A site that mixes exposed hydrophobic side chains with charged ones poses a double problem: a binder has to cover the greasy surface while accommodating polar groups that are otherwise content in water. The site on this target, a DUF4348 domain-containing protein from Segetibacter, was such a mixture. Its helices presented leucine, isoleucine and tyrosine among acidic residues and an arginine, and nearby strands added lysines.

Target sequence: MEPLFEAKALYENEYVLYNIYRIERERYKAELIVNDDEEDKTTAPKELFVTKKNGKWHIEDSTFNELGLTLGIEIDAFNNGYGALLGRIGVT

The starting design was a helical minibinder of 90 residues: SLEEEFIELMKAMLRTLREIIREAEENGEDIDDDEAIERFRKRFDYGEHEGIAKLLEEDEIVMLAKFLLDIIKQDIDQAEVILDRLRPRQ

Backbone model:
């Protein structure tokens, strides 16, 4: 299964990258992208599940609510066409 | 930069949308997204953002407003902080 896109999120003052997969209509899996030499240096969760309910993102592991919220908003941006708009006007 | 100008436009749009939602709440009105966007289109003064706004099509303005309303629904008080998290790091 190919990811929908790669999301960048700020976690503990460092940017981390996640592959985003749509597993149900309103439920997504985020898998951490790590290099072999960085595997032991991150405290970011290797995977997260986020679900949008009644217009709000819910994170299954509440320990990572802030990270999960960021990823959810990145998913909203992807689904709304925000990245395509940025490309069209020359921001990216 | 163009990116910074775009983010500042989005922040200005967010503030106007948030005002509309708060005013509706104070008045006991139950408005949906379409009504909020219609009020936004009539009310929003581009001001210093007119230059960057000219790059956008009308349907793109509406798309941005819908996206910003999703952020407001998530947390109206922290919406601007949430929007800042989308800012690409240089």
């Amino acid at each position: 299964m190919e990811p929908l896109f790669e999301a960048k999120a700020l976690y503990e003052n460092e940017y981390v990258l996640y592959n985003i997969y749509r597993i149900e209509r309103e439920r997504y899996k985020a898998e951490l992208i790590v290099n072999d030499d960085e595997e032991d240096k991150t405290t970011a969760p290797k995977e997260l599940f986020v679900t949008k309910k009644n217009g709000k993102w819910h994170i299954e592991d509440s320990t990572f609510n802030e990270l999960g919220l960021t990823l959810g908003i990145e998913i909203d941006a992807f689904n709304n066409g925000y990245g395509a708009l940025l490309g069209r006007i020359g921001v990216t | 930069s163009l990116e910074e100008e775009f983010i500042e436009l989005m922040k200005a749009m967010l503030r106007t949308l948030r005002e509309i939602i708060r005013e509706a709440e104070e008045n006991g009105e139950d408005i949906d997204d379409d009504e909020a966007i219609e009020r936004f289109r009539k009310r929003f003064d581009y001001g210093e953002h007119e230059g960057i706004a000219k790059l956008l099509e009308e349907d793109e303005i509406v798309m941005l407003a819908k996206f910003l309303l999703d952020i407001i629904k998530q947390d109206i008080d922290q919406a601007e902080v949430i929007l800042d998290r989308l800012r690409p790091r240089q």

All structures and effects on binding described here were inferred by computation, and none was observed in an experiment. Each trial edited the best design up to that point, called the reference, and was compared with it.

Trial 1 made the edit L64E in binder helix 4, which was predicted to diminish binding severely. The leucine had rested against target Y82 and L85, and with glutamate in its place the binder could not be positioned reliably. A likely reason was the cost of stripping water from a carboxylate and pressing it against hydrophobic side chains.

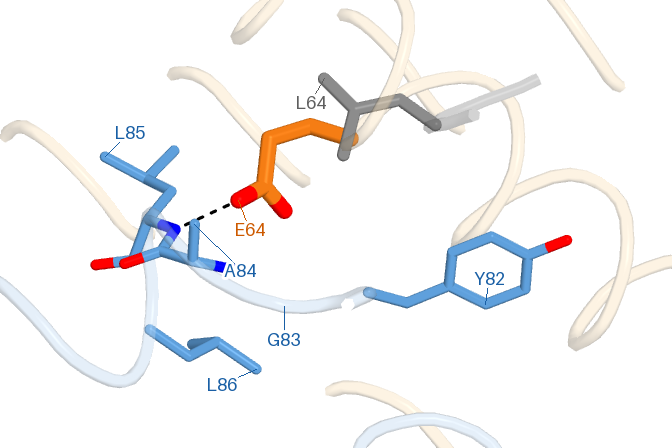
Binder edit L64E beside target Y82, L85 and L86, with the old side chain in gray, the new one in orange and target residues in blue. Only one of the repeated predictions is pictured each time, with dashes for its possible hydrogen bonds; the text counts only contacts that most of the models share.

In trial 2, E60Y in helix 4 was also predicted to diminish binding greatly. Binder E60 had lain against target L85 and formed a salt bridge with target R88. Tyrosine could not supply that charge and needed more room, but the variant gave no dependable model of the complex, so neither explanation could be checked.

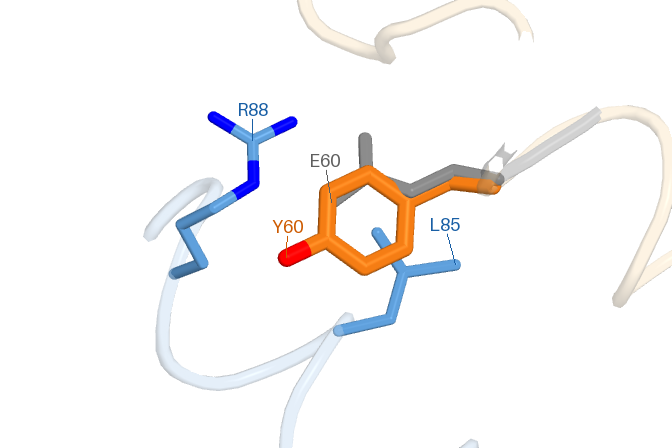
Binder edit E60Y near target L85 and R88, with the variant laid onto the earlier design's pose.

Trial 3 introduced L56F in the loop before helix 4, and predicted binding diminished sharply. Phenylalanine met the same target residues as leucine, L85 and I89, but the binder as a whole shifted. In helix 1, L2 and E3 left target V91 and F6 left target Y82, while binder F67 reached target L86 and binder L86 reached target T70. In this design, the larger ring apparently fitted only at the expense of helix 1.

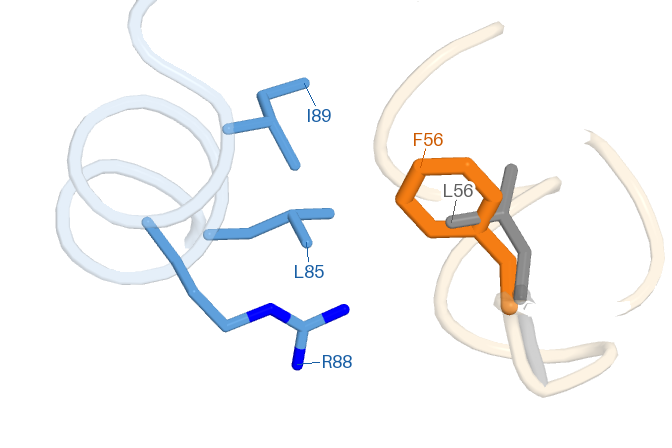
Binder edit L56F near target L85, R88 and I89, with the old binder laid onto the new pose.

Trial 4 paired L55F in helix 3 with F67G in helix 4, a combination predicted to diminish binding drastically. Binder L55 had made a backbone hydrogen bond to target R88, and F67 had covered target I73, D76, A77 and Y82. No trustworthy arrangement emerged for the variant. Glycine removed a broad packing surface and tends to destabilize helices, making it a plausible cause, though the two edits were not separated.

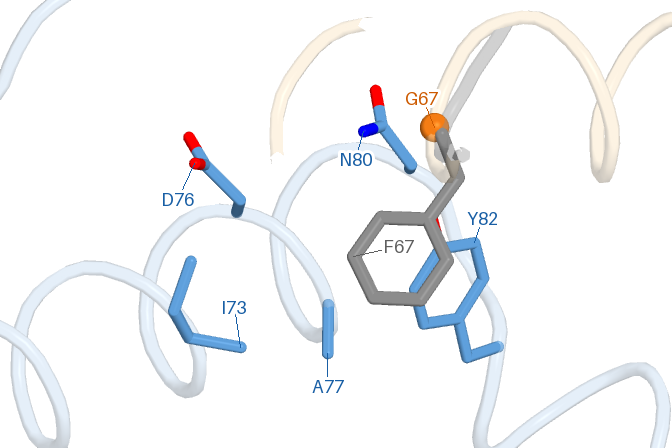
Binder edit F67G with target I73, D76, A77, N80 and Y82.

The edit in trial 5, L86F in the loop after binder helix 5, was predicted to boost binding. Leucine had touched target I73 and E74; phenylalanine kept both and extended to target A77 and Y82. The ring seemed to cover hydrophobic surface that the smaller side chain had left open. This design became the reference.

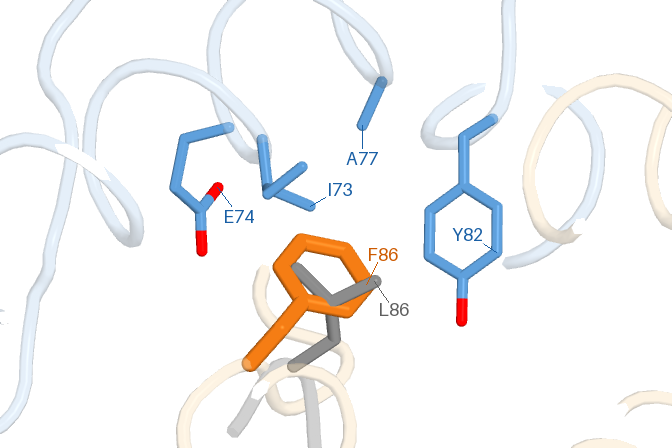
Binder edit L86F with target I73, E74, A77 and Y82.

Trial 6 combined K73R in helix 4 with R85Y in helix 5 and was predicted to diminish binding. Binder position 73 only grazed the target with either side chain. At binder position 85, tyrosine added packing against target L10 but replaced a salt bridge to target E66 with a hydrogen bond. Binder M63 also lost touch with target Y82. Giving up the charge pair may have outweighed the new packing, although neither edit was tested alone.

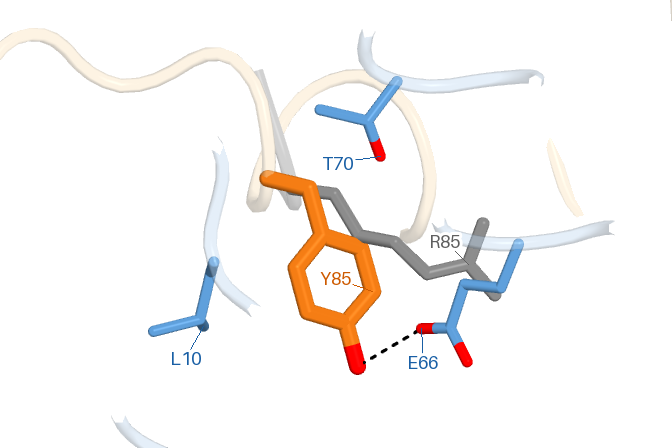
Binder edit R85Y with target L10, E66 and T70.

In trial 7, the loop edit L56F returned alongside E60S in helix 4, and together they were predicted to diminish binding steeply. Serine gave up the salt bridge to target R88 and scarcely reached target L85. Binder F56 still lay on target L85 and I89, but the binder shifted and shed the same helix 1 contacts as in trial 3. Since L56F had produced that pattern alone, the share due to E60S remained uncertain.

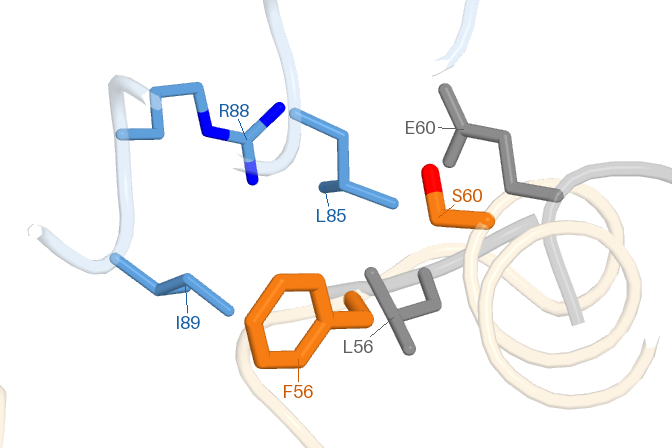
Binder edits L56F and E60S with target L85, R88 and I89.

Trial 8 tested M63N in helix 4, which was predicted to boost binding. Methionine had leaned on target N80, Y82 and L85, whereas the shorter, polar asparagine only brushed N80. Elsewhere, binder F6, F67 and D70 gained packing against target L85, N80 and D76, respectively, while binder Q74 and R85 lost theirs against target W57 and E66. Less bulk may have let the neighbors settle, but the contacts offered no clear explanation. M63N joined L86F in the reference.

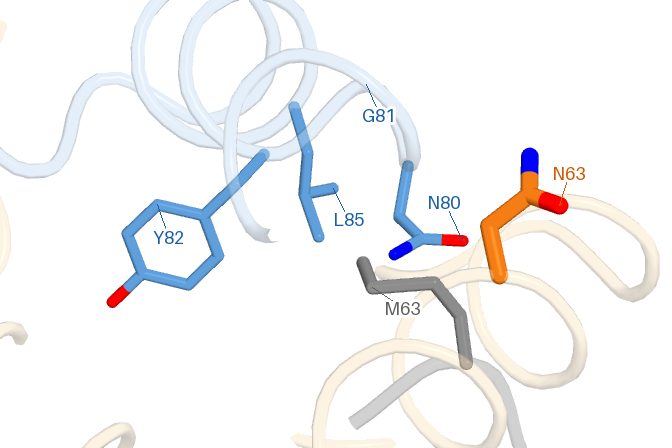
Binder edit M63N with target N80, G81, Y82 and L85.

Q74M in helix 4 and F86L in the loop after helix 5 came together in trial 9, and predicted binding was greatly diminished. Methionine kept a backbone hydrogen bond to target K56 and touched target W57 and I73, but it could not reproduce the glutamine's hydrogen bond to the W57 backbone. Leucine at binder position 86 no longer reached target E74 or A77, and binder F67 lost target I73. Reversing the edit from trial 5 probably contributed, and the missing hydrogen bond may have added to the cost.

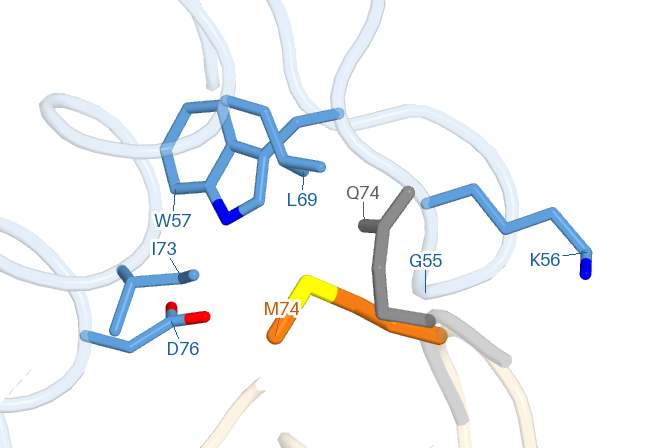
Binder edit Q74M with target K56, W57, L69 and I73.

Trial 10 brought M10Q in helix 1 and D70A in helix 4, a pair predicted to boost binding. Glutamine stayed against target Y82 and added a hydrogen bond to it, while binder F6 gained target V91. Alanine surrendered a salt bridge to target K52 and a hydrogen bond to target N80, but it remained against target D76 without placing one negative charge beside another. The new hydrogen bond, the relief of repulsion or both could have been responsible. Both edits were carried into the reference.

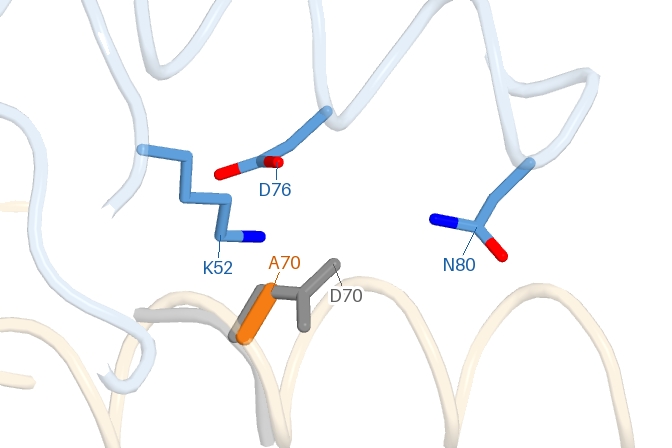
Binder edit D70A with target K52, D76 and N80.

Trial 11 reversed a charge in helix 4 with K73E and was predicted to leave binding essentially unchanged. The lysine's packing against target G55 disappeared, but the backbone hydrogen bond to target K56 survived. Backbone interactions can be indifferent to the side chain, which may explain the tolerance. The reference kept its lysine.

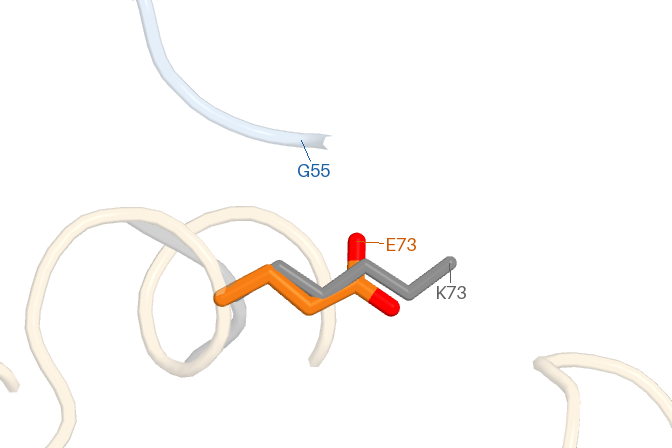
Binder edit K73E beside target G55.

In trial 12, the loop edit L56F was applied to the updated reference, with no appreciable effect on predicted binding. The ring contacted target R88 as well as L85 and I89, and binder E57 gained a salt bridge to R88. Against that, binder L55 lost its backbone hydrogen bond to the same arginine, and binder L2 and F6 left target V91. The edit was not kept. The contrast with trial 3 suggested that the cost of a larger side chain here depended on the rest of the interface.

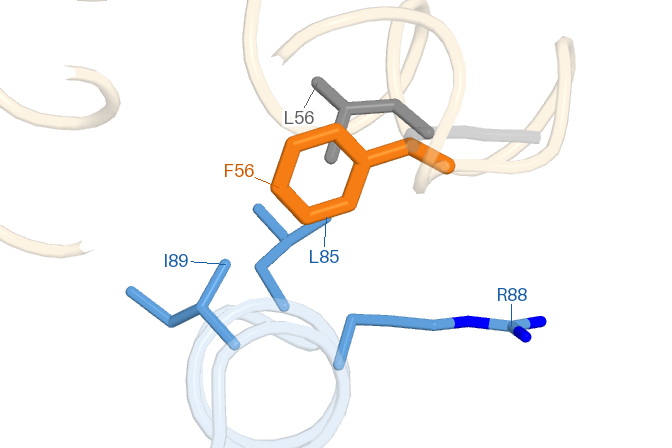
Binder edit L56F with target L85, R88 and I89.

F67T, the helix 4 edit of trial 13, was predicted to diminish binding strongly. Phenylalanine had spanned target I73, D76, A77, N80 and Y82; threonine touched only A77 and hydrogen bonded to N80. Binder K73 and Q74 also lost their backbone hydrogen bonds to target K56. Gains elsewhere, including a salt bridge from binder R85 to target E66, evidently did not compensate. This single edit supported the suspicion from trial 4 that the ring was a central anchor.

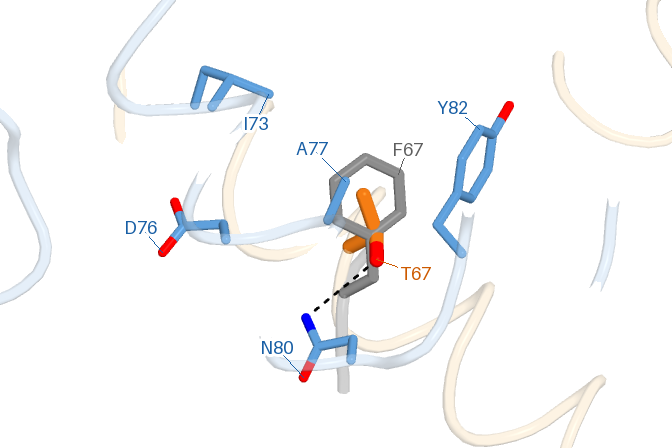
Binder edit F67T with target I73, D76, A77, N80 and Y82.

Predicted binding held steady in trial 14, which placed Q74E in helix 4. Glutamate, close to glutamine in shape, lost packing against target W57 but kept the modelled hydrogen bond to its backbone, along with the contacts to target K56 and L69. Preserving these polar links, which methionine had done only in part, may have made the edit tolerable. The reference stayed as it was.

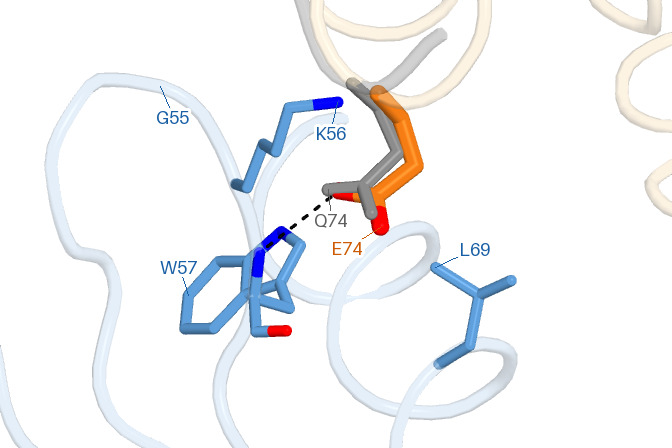
Binder edit Q74E with target G55, K56, W57 and L69.

Trial 15 shortened a helix 1 side chain with L2A, which was predicted neither to boost nor to diminish binding noticeably. Leucine had rested on target V91, and alanine hardly reached it. That contact at the tip of the helix therefore seemed to contribute little, and the edit was not adopted.

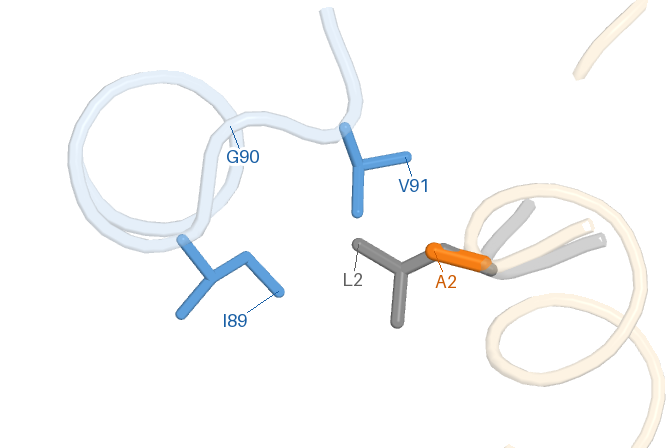
Binder edit L2A with target I89, G90 and V91.

In trial 16, E4D in helix 1 and E57L in the loop before helix 4 left predicted binding about the same. Binder position 4 had no consistent contact with the target in either form. Leucine at binder position 57 lay against target R88, which glutamate had only skimmed. The added packing may have been offset by lost electrostatic attraction, and neither edit was retained.

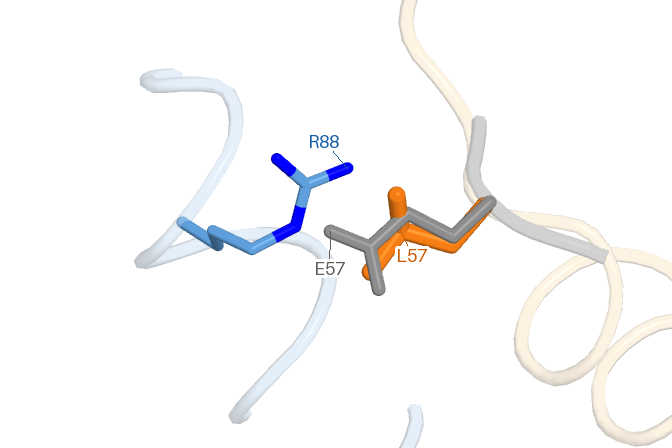
Binder edit E57L beside target R88.

Trial 17 put P88W in the binder's C-terminal loop and made little difference to predicted binding. Proline had touched target L86, whereas tryptophan made only a glancing contact with target Y15, and binder R85 gained a salt bridge to target E66. The large ring apparently found no pocket to fill, and the reference was unchanged.

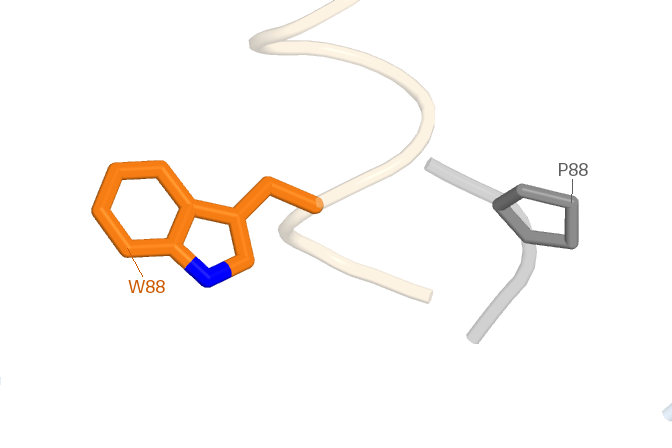
Binder edit P88W, with the old binder laid onto the new pose and no target residue close enough to be drawn.

The best design overall was the reference established in trial 10, carrying M10Q, M63N, D70A and L86F. Together these edits were predicted to boost binding greatly over the starting design, and the interface was modelled with confidence.

Final sequence: SLEEEFIELQKAMLRTLREIIREAEENGEDIDDDEAIERFRKRFDYGEHEGIAKLLEEDEIVNLAKFLLAIIKQDIDQAEVILDRFRPRQ

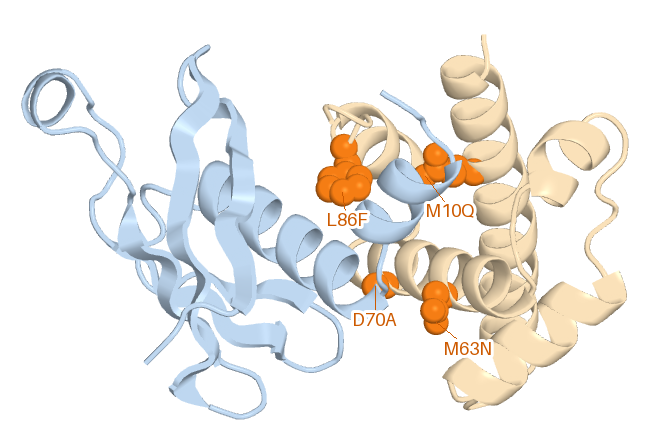
The whole final complex, with the target in pale blue, the binder in pale orange and the side chains that differ from the start as orange spheres.

What the predictions favored most clearly was aromatic coverage of target I73, A77 and Y82, supplied by phenylalanines at binder positions 67 and 86. Beside this core, binder F6, L56 and L64 covered the hydrophobic stretch formed by target Y82, L85 and I89. Leucine was preferred to a charge at binder position 64 and was the safer choice at 56, where phenylalanine was neutral at best.

Around that core, the favored designs kept binder E60 paired with target R88, arginine at binder position 85, and glutamine at 74 hydrogen bonded to the target W57 backbone, with glutamate serving about as well. Asparagine was preferred to the bulkier methionine at binder position 63. Binder Q10 against target Y82 and the small, uncharged A70 against target D76 were favored as a pair, while binder positions 2, 4, 57, 73 and 88 tolerated the edits tried. On these predictions, the changes to avoid in the binder were shrinking F67, putting a carboxylate at position 64 and trading E60 for a bulky neutral ring.